# Reading the interface of a minibinder against a hemerythrin domain protein

The target is a hemerythrin domain-containing protein from Rhodospirillales: MYQMNLRVLQILHDEHLTTLGLLDRFDRVLKKVGPSGAPDTGDAETALLLADVIANMKDEAECHFNFEEEHLFPRFSQLADPGIPAMLRAEHEAIRPLARRLVELGGQAGADGFGAESWREFHQIGRELIERETFHVQKEEMGFLPALDQMLSPDDASQLAEIYAASKGGS

The starting design is a 76-residue minibinder: MLKALFKAFLDDDDDDDYKGIWEKFKKFPEKFITLFRDFRKNGDGDKSDEREFLKFILKYIEEIFKAMDEYPEKRR

The predicted pose of the binder on its target:
């Protein structure tokens, strides 16, 4: 496995590991309950997992994707080629509405519980989101981040780490 | 040239371990970045050559990502 040398890329890598772990656990809940059931939200572990997934997907769509689009994709395109950034941006645009709808449905369920229709939609959105985000993260881990780790100067990487930290603090 | 080699690698018709071929395929972009790193260590420091080699590697990695999208059942 490739290990990042630059701090900002290690931070993004760590976020990817957290996301993949949450998505794996989420996938297991969705498979166990099925589209026609309802989760036991009275179970503390299930409730915490759903809350963690929702918070993670919100942060992903609002902070992680924005940082890549504003600061990494332009640098990658200038230093190398716009092909991979264009592909990844299109994936962000497919993932964002799924993440936003998941957050919306999860928030409503936190107040009122899941009904049959809200669970069916949450389940459907969740399964599509898991598939799309997992592949997206794999592409970033397999090629995009390692290439940036070879291309970015240490000074740029240090500035980018500060920019990213500030964006997380302002949310 | 590397596109033709990549296609020949995929067209290797040893059909008894498709999952093993897929696992090699998924590791191919990382192998290329490692090759670029070694190129920089052992080269003459000519940034024009390094940039051209990196661009070439990244176009090949992009083709691998497109292949991943075409065969979703092999992602797992």
């Amino acid at each position: 496995m490739y290990q990042m040398n630059l701090r900002v890329l290690q931070i993004l890598h760590d976020e990817h590991l957290t996301t993949l772990g949450l998505l794996d656990r989420f996938d297991r809940v969705l498979k166990k309950v099925g589209p026609s059931g309802a989760p036991d939200t009275g179970d503390a572990e299930t409730a915490l997992l759903l809350a963690d997934v929702i918070a993670n997907m919100k942060d992903e769509a609002e902070c992680h994707f924005n940082f890549e689009e504003e600061h990494l994709f332009p640098r990658f395109s200038q230093l190398a080629d716009p092909g991979i950034p264009a592909m990844l941006r299109a994936e962000h645009e497919a993932i964002r509405p799924l993440a936003r709808r998941l957050v919306e449905l999860g928030g409503q369920a936190g107040a009122d519980g899941f009904g049959a229709e809200s669970w069916r939609e949450f389940h459907q959105i969740g399964r599509e989101l898991i598939e799309r985000e997992t592949f997206h993260v794999q592409k970033e881990e397999m090629g995009f981040l390692p290439a940036l780790d070879q291309m970015l100067s240490p000074d740029d990487a240090s500035q980018l780490a500060e920019i990213y930290a500030a964006s997380k603090g302002g949310s | 040239m590397l596109k033709a080699l990549f296609k020949a690698f995929l067209d290797d018709d040893d059909d008894d371990d498709y999952k093993g071929i897929w696992e090699k395929f998924k590791k191919f972009p990382e192998k290329f970045i490692t090759l670029f790193r070694d190129f920089r260590k052992n080269g003459d420091g000519d940034k024009s050559d390094e940039r051209e080699f990196l661009k070439f590697i990244l176009k090949y990695i992009e083709e691998i990502f497109k292949a991943m999208d075409e065969y979703p059942e092999k992602r797992r």

The site lies on the target's helices. Hydrophobic side chains such as Phe76, Ile84, Met87, Phe135 and Met142 sit among charged ones, including Glu91, Glu131, Arg132 and Lys139. The binder meets this surface mainly with its second and third helices.

All structures here are models, and every verdict on binding comes from computation rather than experiment. Each candidate is compared with the parent sequence, meaning the best design up to that point.

## Aspartate 69 to arginine

What happens when aspartate 69, in the binder's third helix, becomes arginine? The mutation is predicted to weaken binding. Asp69 lies near the target's like-charged Glu91 but forms a salt bridge with its Lys139. Arginine might suit the glutamate, yet it would replace that bridge with repulsion, which probably matters more. The candidate cannot be placed reliably on the target, so this remains an inference.

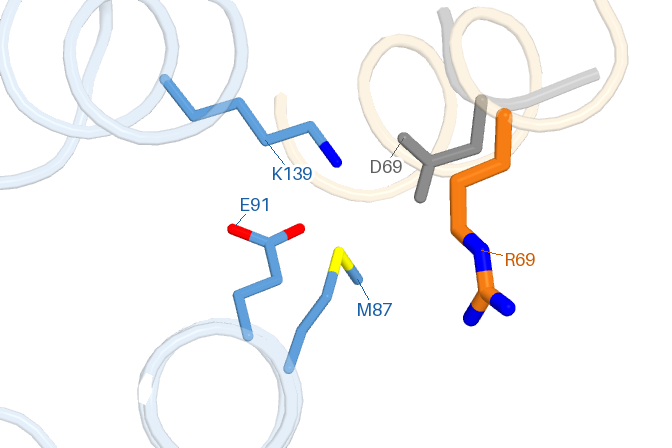
Aspartate 69 to arginine near Met87, Glu91 and Lys139, with the old side chain in gray, the new one in orange and target residues in blue. Here and below, any dashes link polar atoms that lie close in one sampled model; the text follows the consensus of the predictions, so the two can differ.

## Isoleucine 33 to tryptophan

How does the second helix take to changing isoleucine 33 to tryptophan? The predicted effect is positive. Ile33 rests against the target's Tyr2, Pro146 and Ala147. Tryptophan keeps those contacts, reaches Gly143 and Gln150, and forms a hydrogen bond to the backbone of Met142. Small target residues plausibly leave room for the broad ring, and the gains seem to outweigh the binder's Arg37 losing its hold on Tyr2. Trp33 joins the parent sequence.

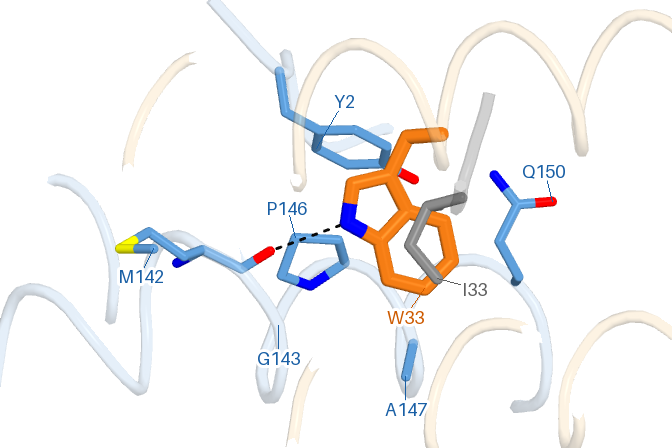
Isoleucine 33 to tryptophan, with the target's Tyr2, Met142, Gly143, Pro146, Ala147 and Gln150.

## Phenylalanine 65 to leucine

What follows from changing phenylalanine 65 to leucine in the third helix? This is predicted to be harmful. Both side chains touch the target's Ile84, Met87, Lys139 and Met142, so the contacts alone do not explain it. The smaller leucine may fill the space less completely than a flat ring.

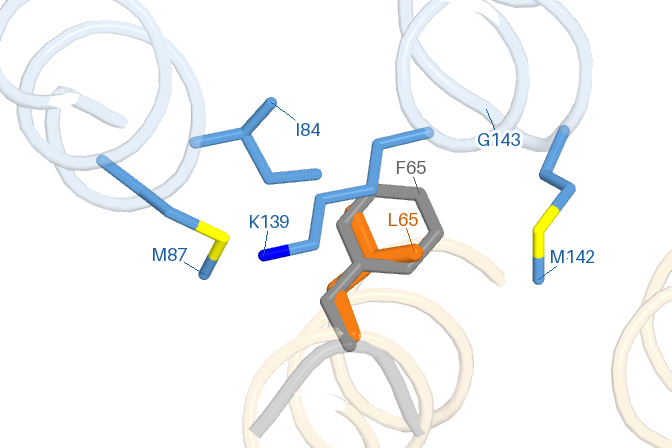
Phenylalanine 65 to leucine among the target's Ile84, Met87, Lys139, Met142 and Gly143.

## Glutamate 62 to tyrosine

Does changing glutamate 62 to tyrosine, a turn earlier in that helix, make a difference? It is predicted to be harmless but no real help. Glu62 lies against the target's Gly83 and Ile84, close to the like-charged Asp81. Tyrosine removes that repulsion and adds contact with Met87. These apparent gains do not show in the outcome, and the parent sequence keeps glutamate.

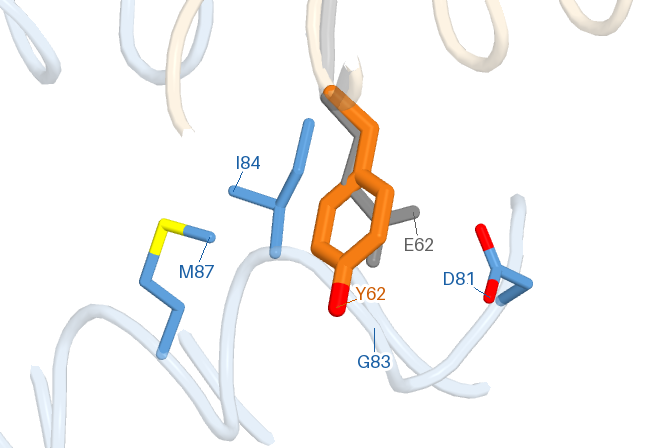
Glutamate 62 to tyrosine beside the target's Asp81, Gly83, Ile84 and Met87.

## Glutamate 30 to aspartate

What comes of shortening glutamate 30 to aspartate in the second helix? Predicted binding is about the same. Glu30 makes a hydrogen bond to the backbone of the target's Met1, which aspartate only grazes. A bond to a chain end, often a mobile region, may be worth little. The mutation is not kept.

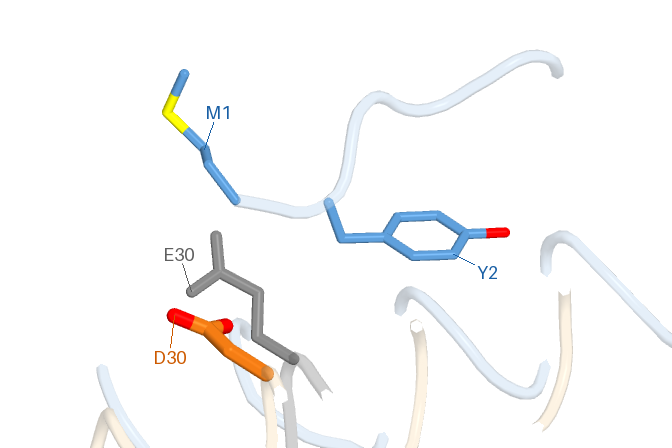
Glutamate 30 to aspartate near the target's Met1 and Tyr2.

## Phenylalanine 25 to glutamine, lysine 26 to glycine and isoleucine 61 to methionine

How does a candidate fare with phenylalanine 25 to glutamine, lysine 26 to glycine and isoleucine 61 to methionine together? The predicted effect is strongly negative, and no dependable binding arrangement emerges. In the parent sequence, Phe25 and Lys26 only brush the target's Met142, with Lys26 also grazing Gln138, while Ile61 sits against Gly143. Losing a hydrophobic ring and putting glycine in a helix could unsettle the binder's own fold, but no single mutation can be blamed.

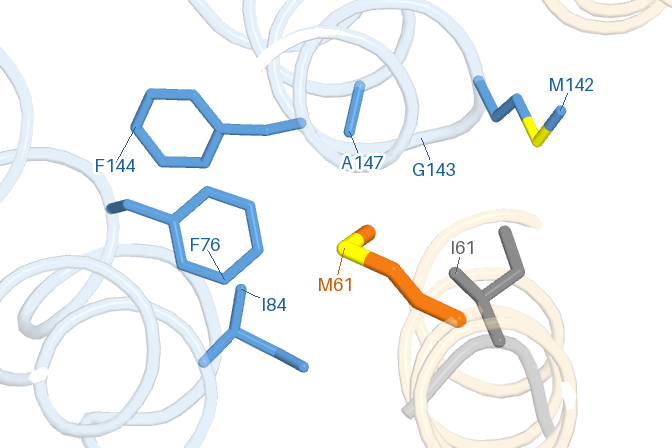
Isoleucine 61 to methionine, with the target's Phe76, Ile84, Met142, Gly143, Phe144 and Ala147.

## Proline 72 to tyrosine

What about proline 72 to tyrosine, late in the third helix? The mutation is predicted to strengthen binding. Proline touches only the target's Phe135. Tyrosine keeps that contact, lies against Glu131 and forms a hydrogen bond to it, so a ring with a polar tip seems suited to this mixed patch. The binder's Tyr18 also gains contacts with Asp27 and Glu131, and its Ile21 with Phe135, although Met68 leaves Lys139. Tyr72 is carried forward.

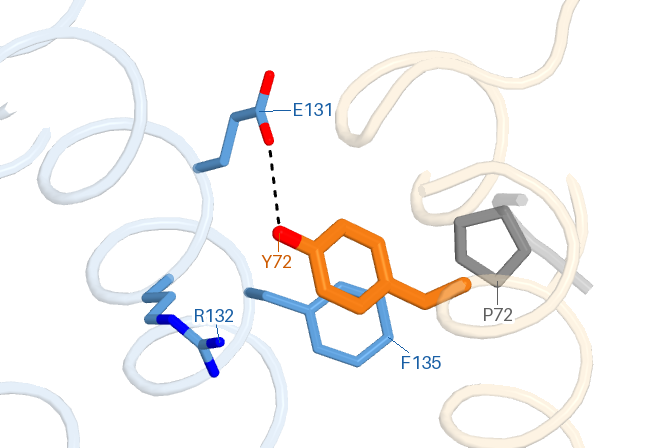
Proline 72 to tyrosine beside the target's Glu131, Arg132 and Phe135.

## Methionine 68 to leucine

Does it matter if methionine 68, in the same helix, becomes leucine? Yes, this is predicted to be helpful. Met68 touches the target's Phe135 and Met142, whereas leucine here touches only Phe135. Other contacts shift both ways, with the binder's Phe65 reaching Gly143 as Trp33 and Ile61 leave it. The contacts offer no clear explanation, though leucine's lower flexibility may help. The parent sequence takes on Leu68.

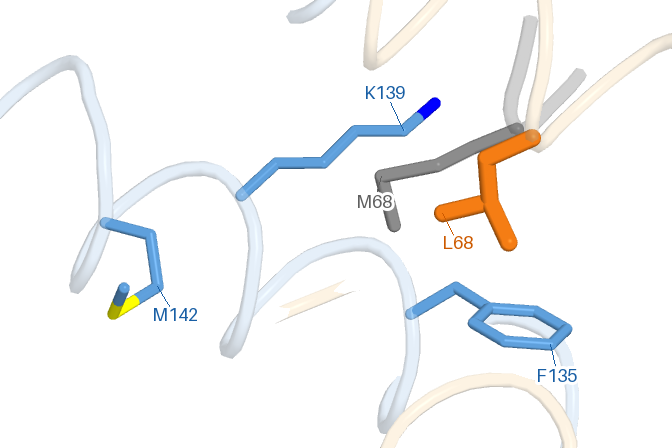
Methionine 68 to leucine near the target's Phe135, Lys139 and Met142.

## Arginine 76 to isoleucine

How much rides on the binder's last residue, if arginine 76 becomes isoleucine? The predicted effect is negative. Arg76 forms a salt bridge with the target's Glu128, despite lying near the positive Arg132. Isoleucine makes no lasting contact with the target, suggesting that this charged patch has little to offer a short hydrophobic side chain.

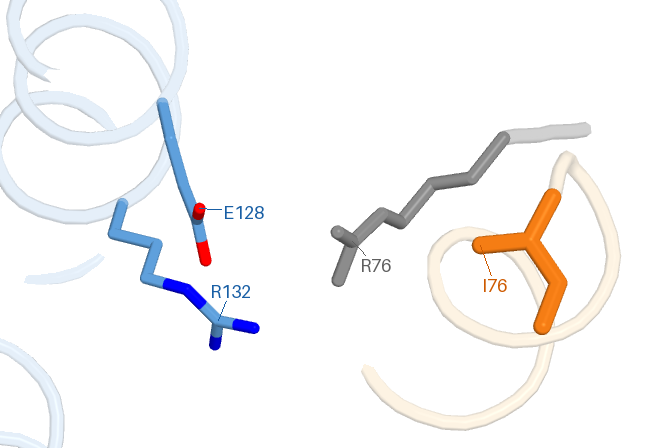
Arginine 76 to isoleucine, with the target's Glu128 and Arg132.

## Tryptophan 22 to phenylalanine

What does the second helix make of tryptophan 22 to phenylalanine? The mutation is predicted to weaken binding. Both rings lie against the target's Phe135, Gln138 and Met142, but only tryptophan has the ring nitrogen that forms a hydrogen bond to Gln138. The binder's Asp17 also loses its salt bridge to Lys31, and Tyr18 lets go of Asp27, while Trp33 gains contacts. The lost polar interactions may account for the decline in this setting.

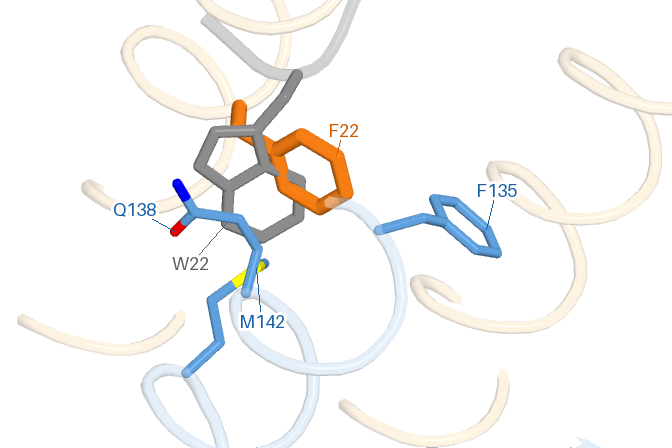
Tryptophan 22 to phenylalanine beside the target's Phe135, Gln138 and Met142.

## Phenylalanine 36 to leucine

Further along that helix, what is the effect of phenylalanine 36 to leucine? It is predicted to be very harmful. Either residue rests on the target's Gln150. The binder's Asp17 and Tyr18 again lose their links to Lys31 and Asp27, while a few contacts appear elsewhere, but none of this explains so large a drop. The ring may support the binder's own core or its neighbor Trp33.

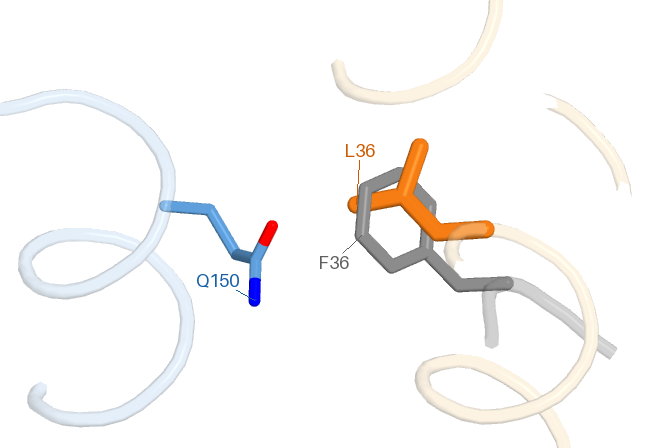
Phenylalanine 36 to leucine next to the target's Gln150.

## Phenylalanine 65 to tyrosine

What if phenylalanine 65 becomes tyrosine, gaining only a hydroxyl? The predicted effect is negative. The ring still touches the target's Met87, Lys139 and Met142, trades Gly143 for Ile84, and adds hydrogen bonds to the backbone of Lys139 and Phe144. The same links from the binder's Asp17 and Tyr18 disappear. Burying a hydroxyl may cost more than its bonds repay. Together with the leucine result, this suggests a space closely matched to phenylalanine.

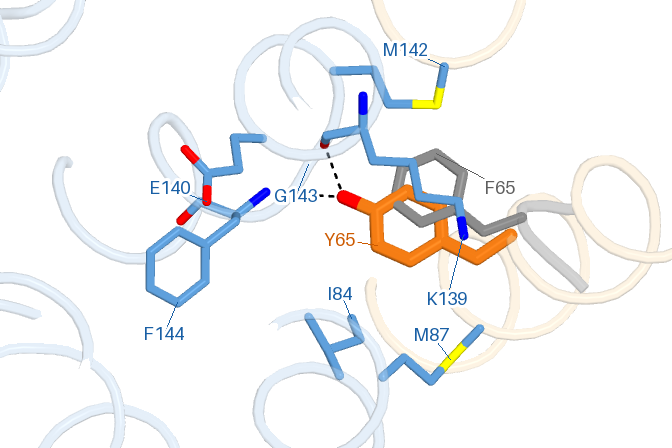
Phenylalanine 65 to tyrosine among the target's Ile84, Met87, Lys139, Glu140, Met142, Gly143 and Phe144.

## Lysine 19 to arginine

Are lysine and arginine interchangeable at position 19, early in the second helix? Changing lysine 19 to arginine is predicted to be harmful. Lysine forms salt bridges with the target's Asp24 and Asp27, while arginine keeps only the first. The neighboring links from the binder's Asp17 and Tyr18 also vanish. Lysine's compact charged tip may fit this acidic pair better.

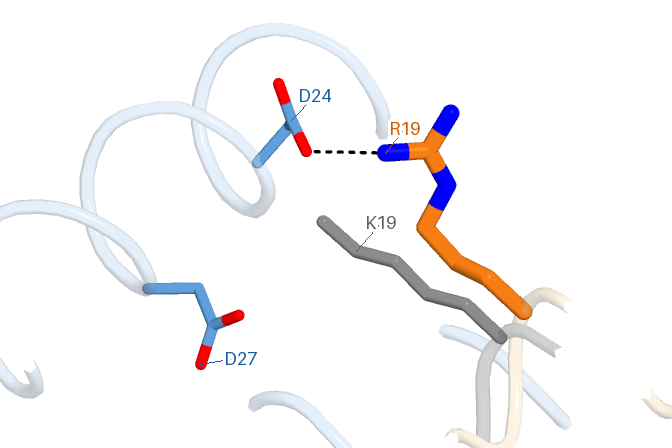
Lysine 19 to arginine facing the target's Asp24 and Asp27.

## Arginine 51 to methionine, lysine 55 to tyrosine and phenylalanine 65 to methionine

How does the third helix respond to arginine 51 to methionine, lysine 55 to tyrosine and phenylalanine 65 to methionine at once? The combination is predicted to weaken binding sharply, and its position on the target is uncertain. In the parent sequence, Arg51 touches the target's Met151, Lys55 touches Ala80, and Phe65 sits among Met87, Lys139, Met142 and Gly143. Earlier results make the loss of Phe65 a suspect, but the other mutations may contribute.

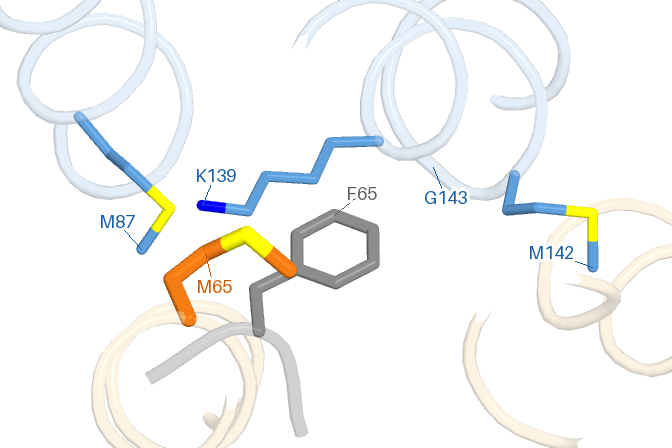
Phenylalanine 65 to methionine, with the candidate laid onto the earlier design's pose beside the target's Met87, Lys139, Met142 and Gly143.

## Aspartate 17 to glutamate, arginine 40 to glutamate and lysine 66 to methionine

What results from combining aspartate 17 to glutamate, arginine 40 to glutamate and lysine 66 to methionine? The predicted effect is strongly negative. In a binder loop, Asp17 pairs with the target's Lys31, whereas glutamate finds no stable partner. In the second helix, Arg40 forms a hydrogen bond with Gln150, which glutamate hardly reaches. Position 66 only skims Met87 either way. The lost polar links are plausible causes, as is the more negative overall charge, but their effects cannot be separated.

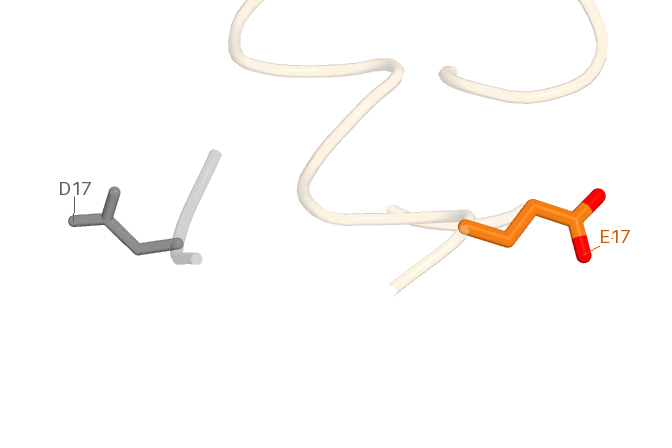
Aspartate 17 to glutamate, with the old binder laid onto the new pose and no target residue close enough to be drawn.

## Tryptophan 22 to phenylalanine, proline 29 to alanine and glutamate 62 to methionine

What happens when tryptophan 22 to phenylalanine comes with proline 29 to alanine and glutamate 62 to methionine? The set is predicted to strengthen binding, and all three are kept. Phe22 gives up the hydrogen bond to the target's Gln138 and shifts from Met142 toward Thr134. Ala29 touches Met142 as proline does, and the binder's Phe25 and Lys26 now settle against it too. Met62 removes the repulsion with Asp81 and reaches Met87.

Alanine may allow a more regular helix, but no mutation can take sole credit. Phe22 alone is predicted to be harmful, and tyrosine at 62 makes similar contacts without benefit. The links from Asp17 to Lys31 and Tyr18 to Asp27 are lost here too, so their loss need not lower predicted binding.

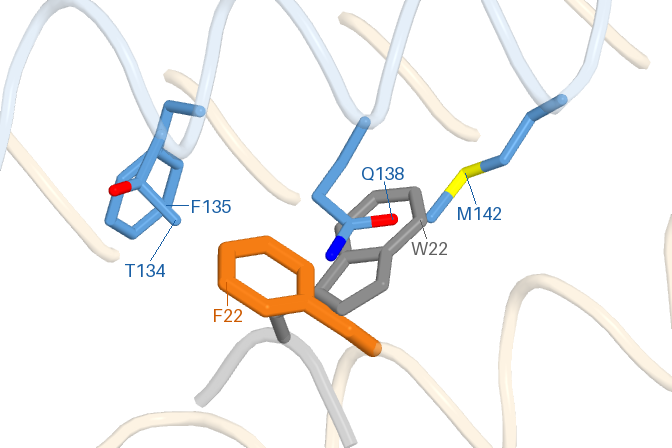
Tryptophan 22 to phenylalanine, with the target's Thr134, Phe135, Gln138 and Met142.

## What this target wants from a binder

The best design overall is this sequence: MLKALFKAFLDDDDDDDYKGIFEKFKKFAEKFWTLFRDFRKNGDGDKSDEREFLKFILKYIMEIFKALDEYYEKRR

It carries Phe22, Ala29, Trp33, Met62, Leu68 and Tyr72. Its predicted binding is far better than the starting design's, and its interface is modelled with confidence.

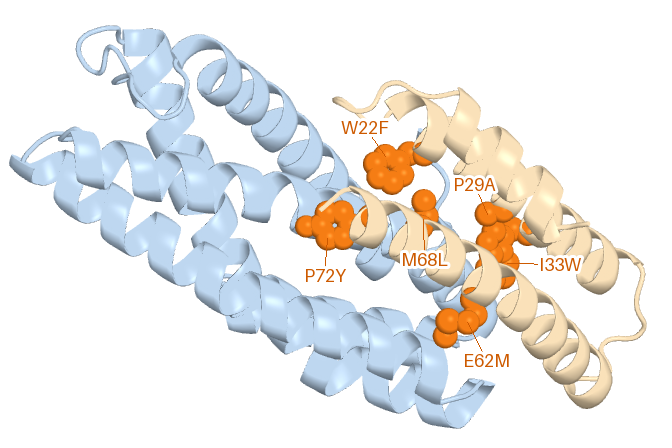
The whole final complex, with the target in pale blue, the binder in pale orange and side chains that differ from the start as orange spheres.

The predictions favor a hydrophobic center built around aromatic binder residues. Trp33 covers the target's Gly143, Pro146 and Ala147 and bonds to the Met142 backbone. Phe65 fits among Ile84, Met87 and Lys139, and Phe36 rests on Gln150. Leu68 and Tyr72 are preferred beside Phe135. Phe22, Ala29 and Met62 are supported only as a set.

Around that center, the predictions favor Asp69 opposite the target's Lys139 and Lys19 near Asp24. Arginine beats isoleucine at 76, although its salt bridge is absent from the final model. Arg40 bonds to Gln150, but is never tested alone.

The predictions argue against leucine at 36 or 65, a hydroxyl on the ring at 65, and a positive charge at 69. They also caution against trusting a mutation because it looks conservative or adds a hydrogen bond, since on this surface its value appears to depend on shape and neighbors.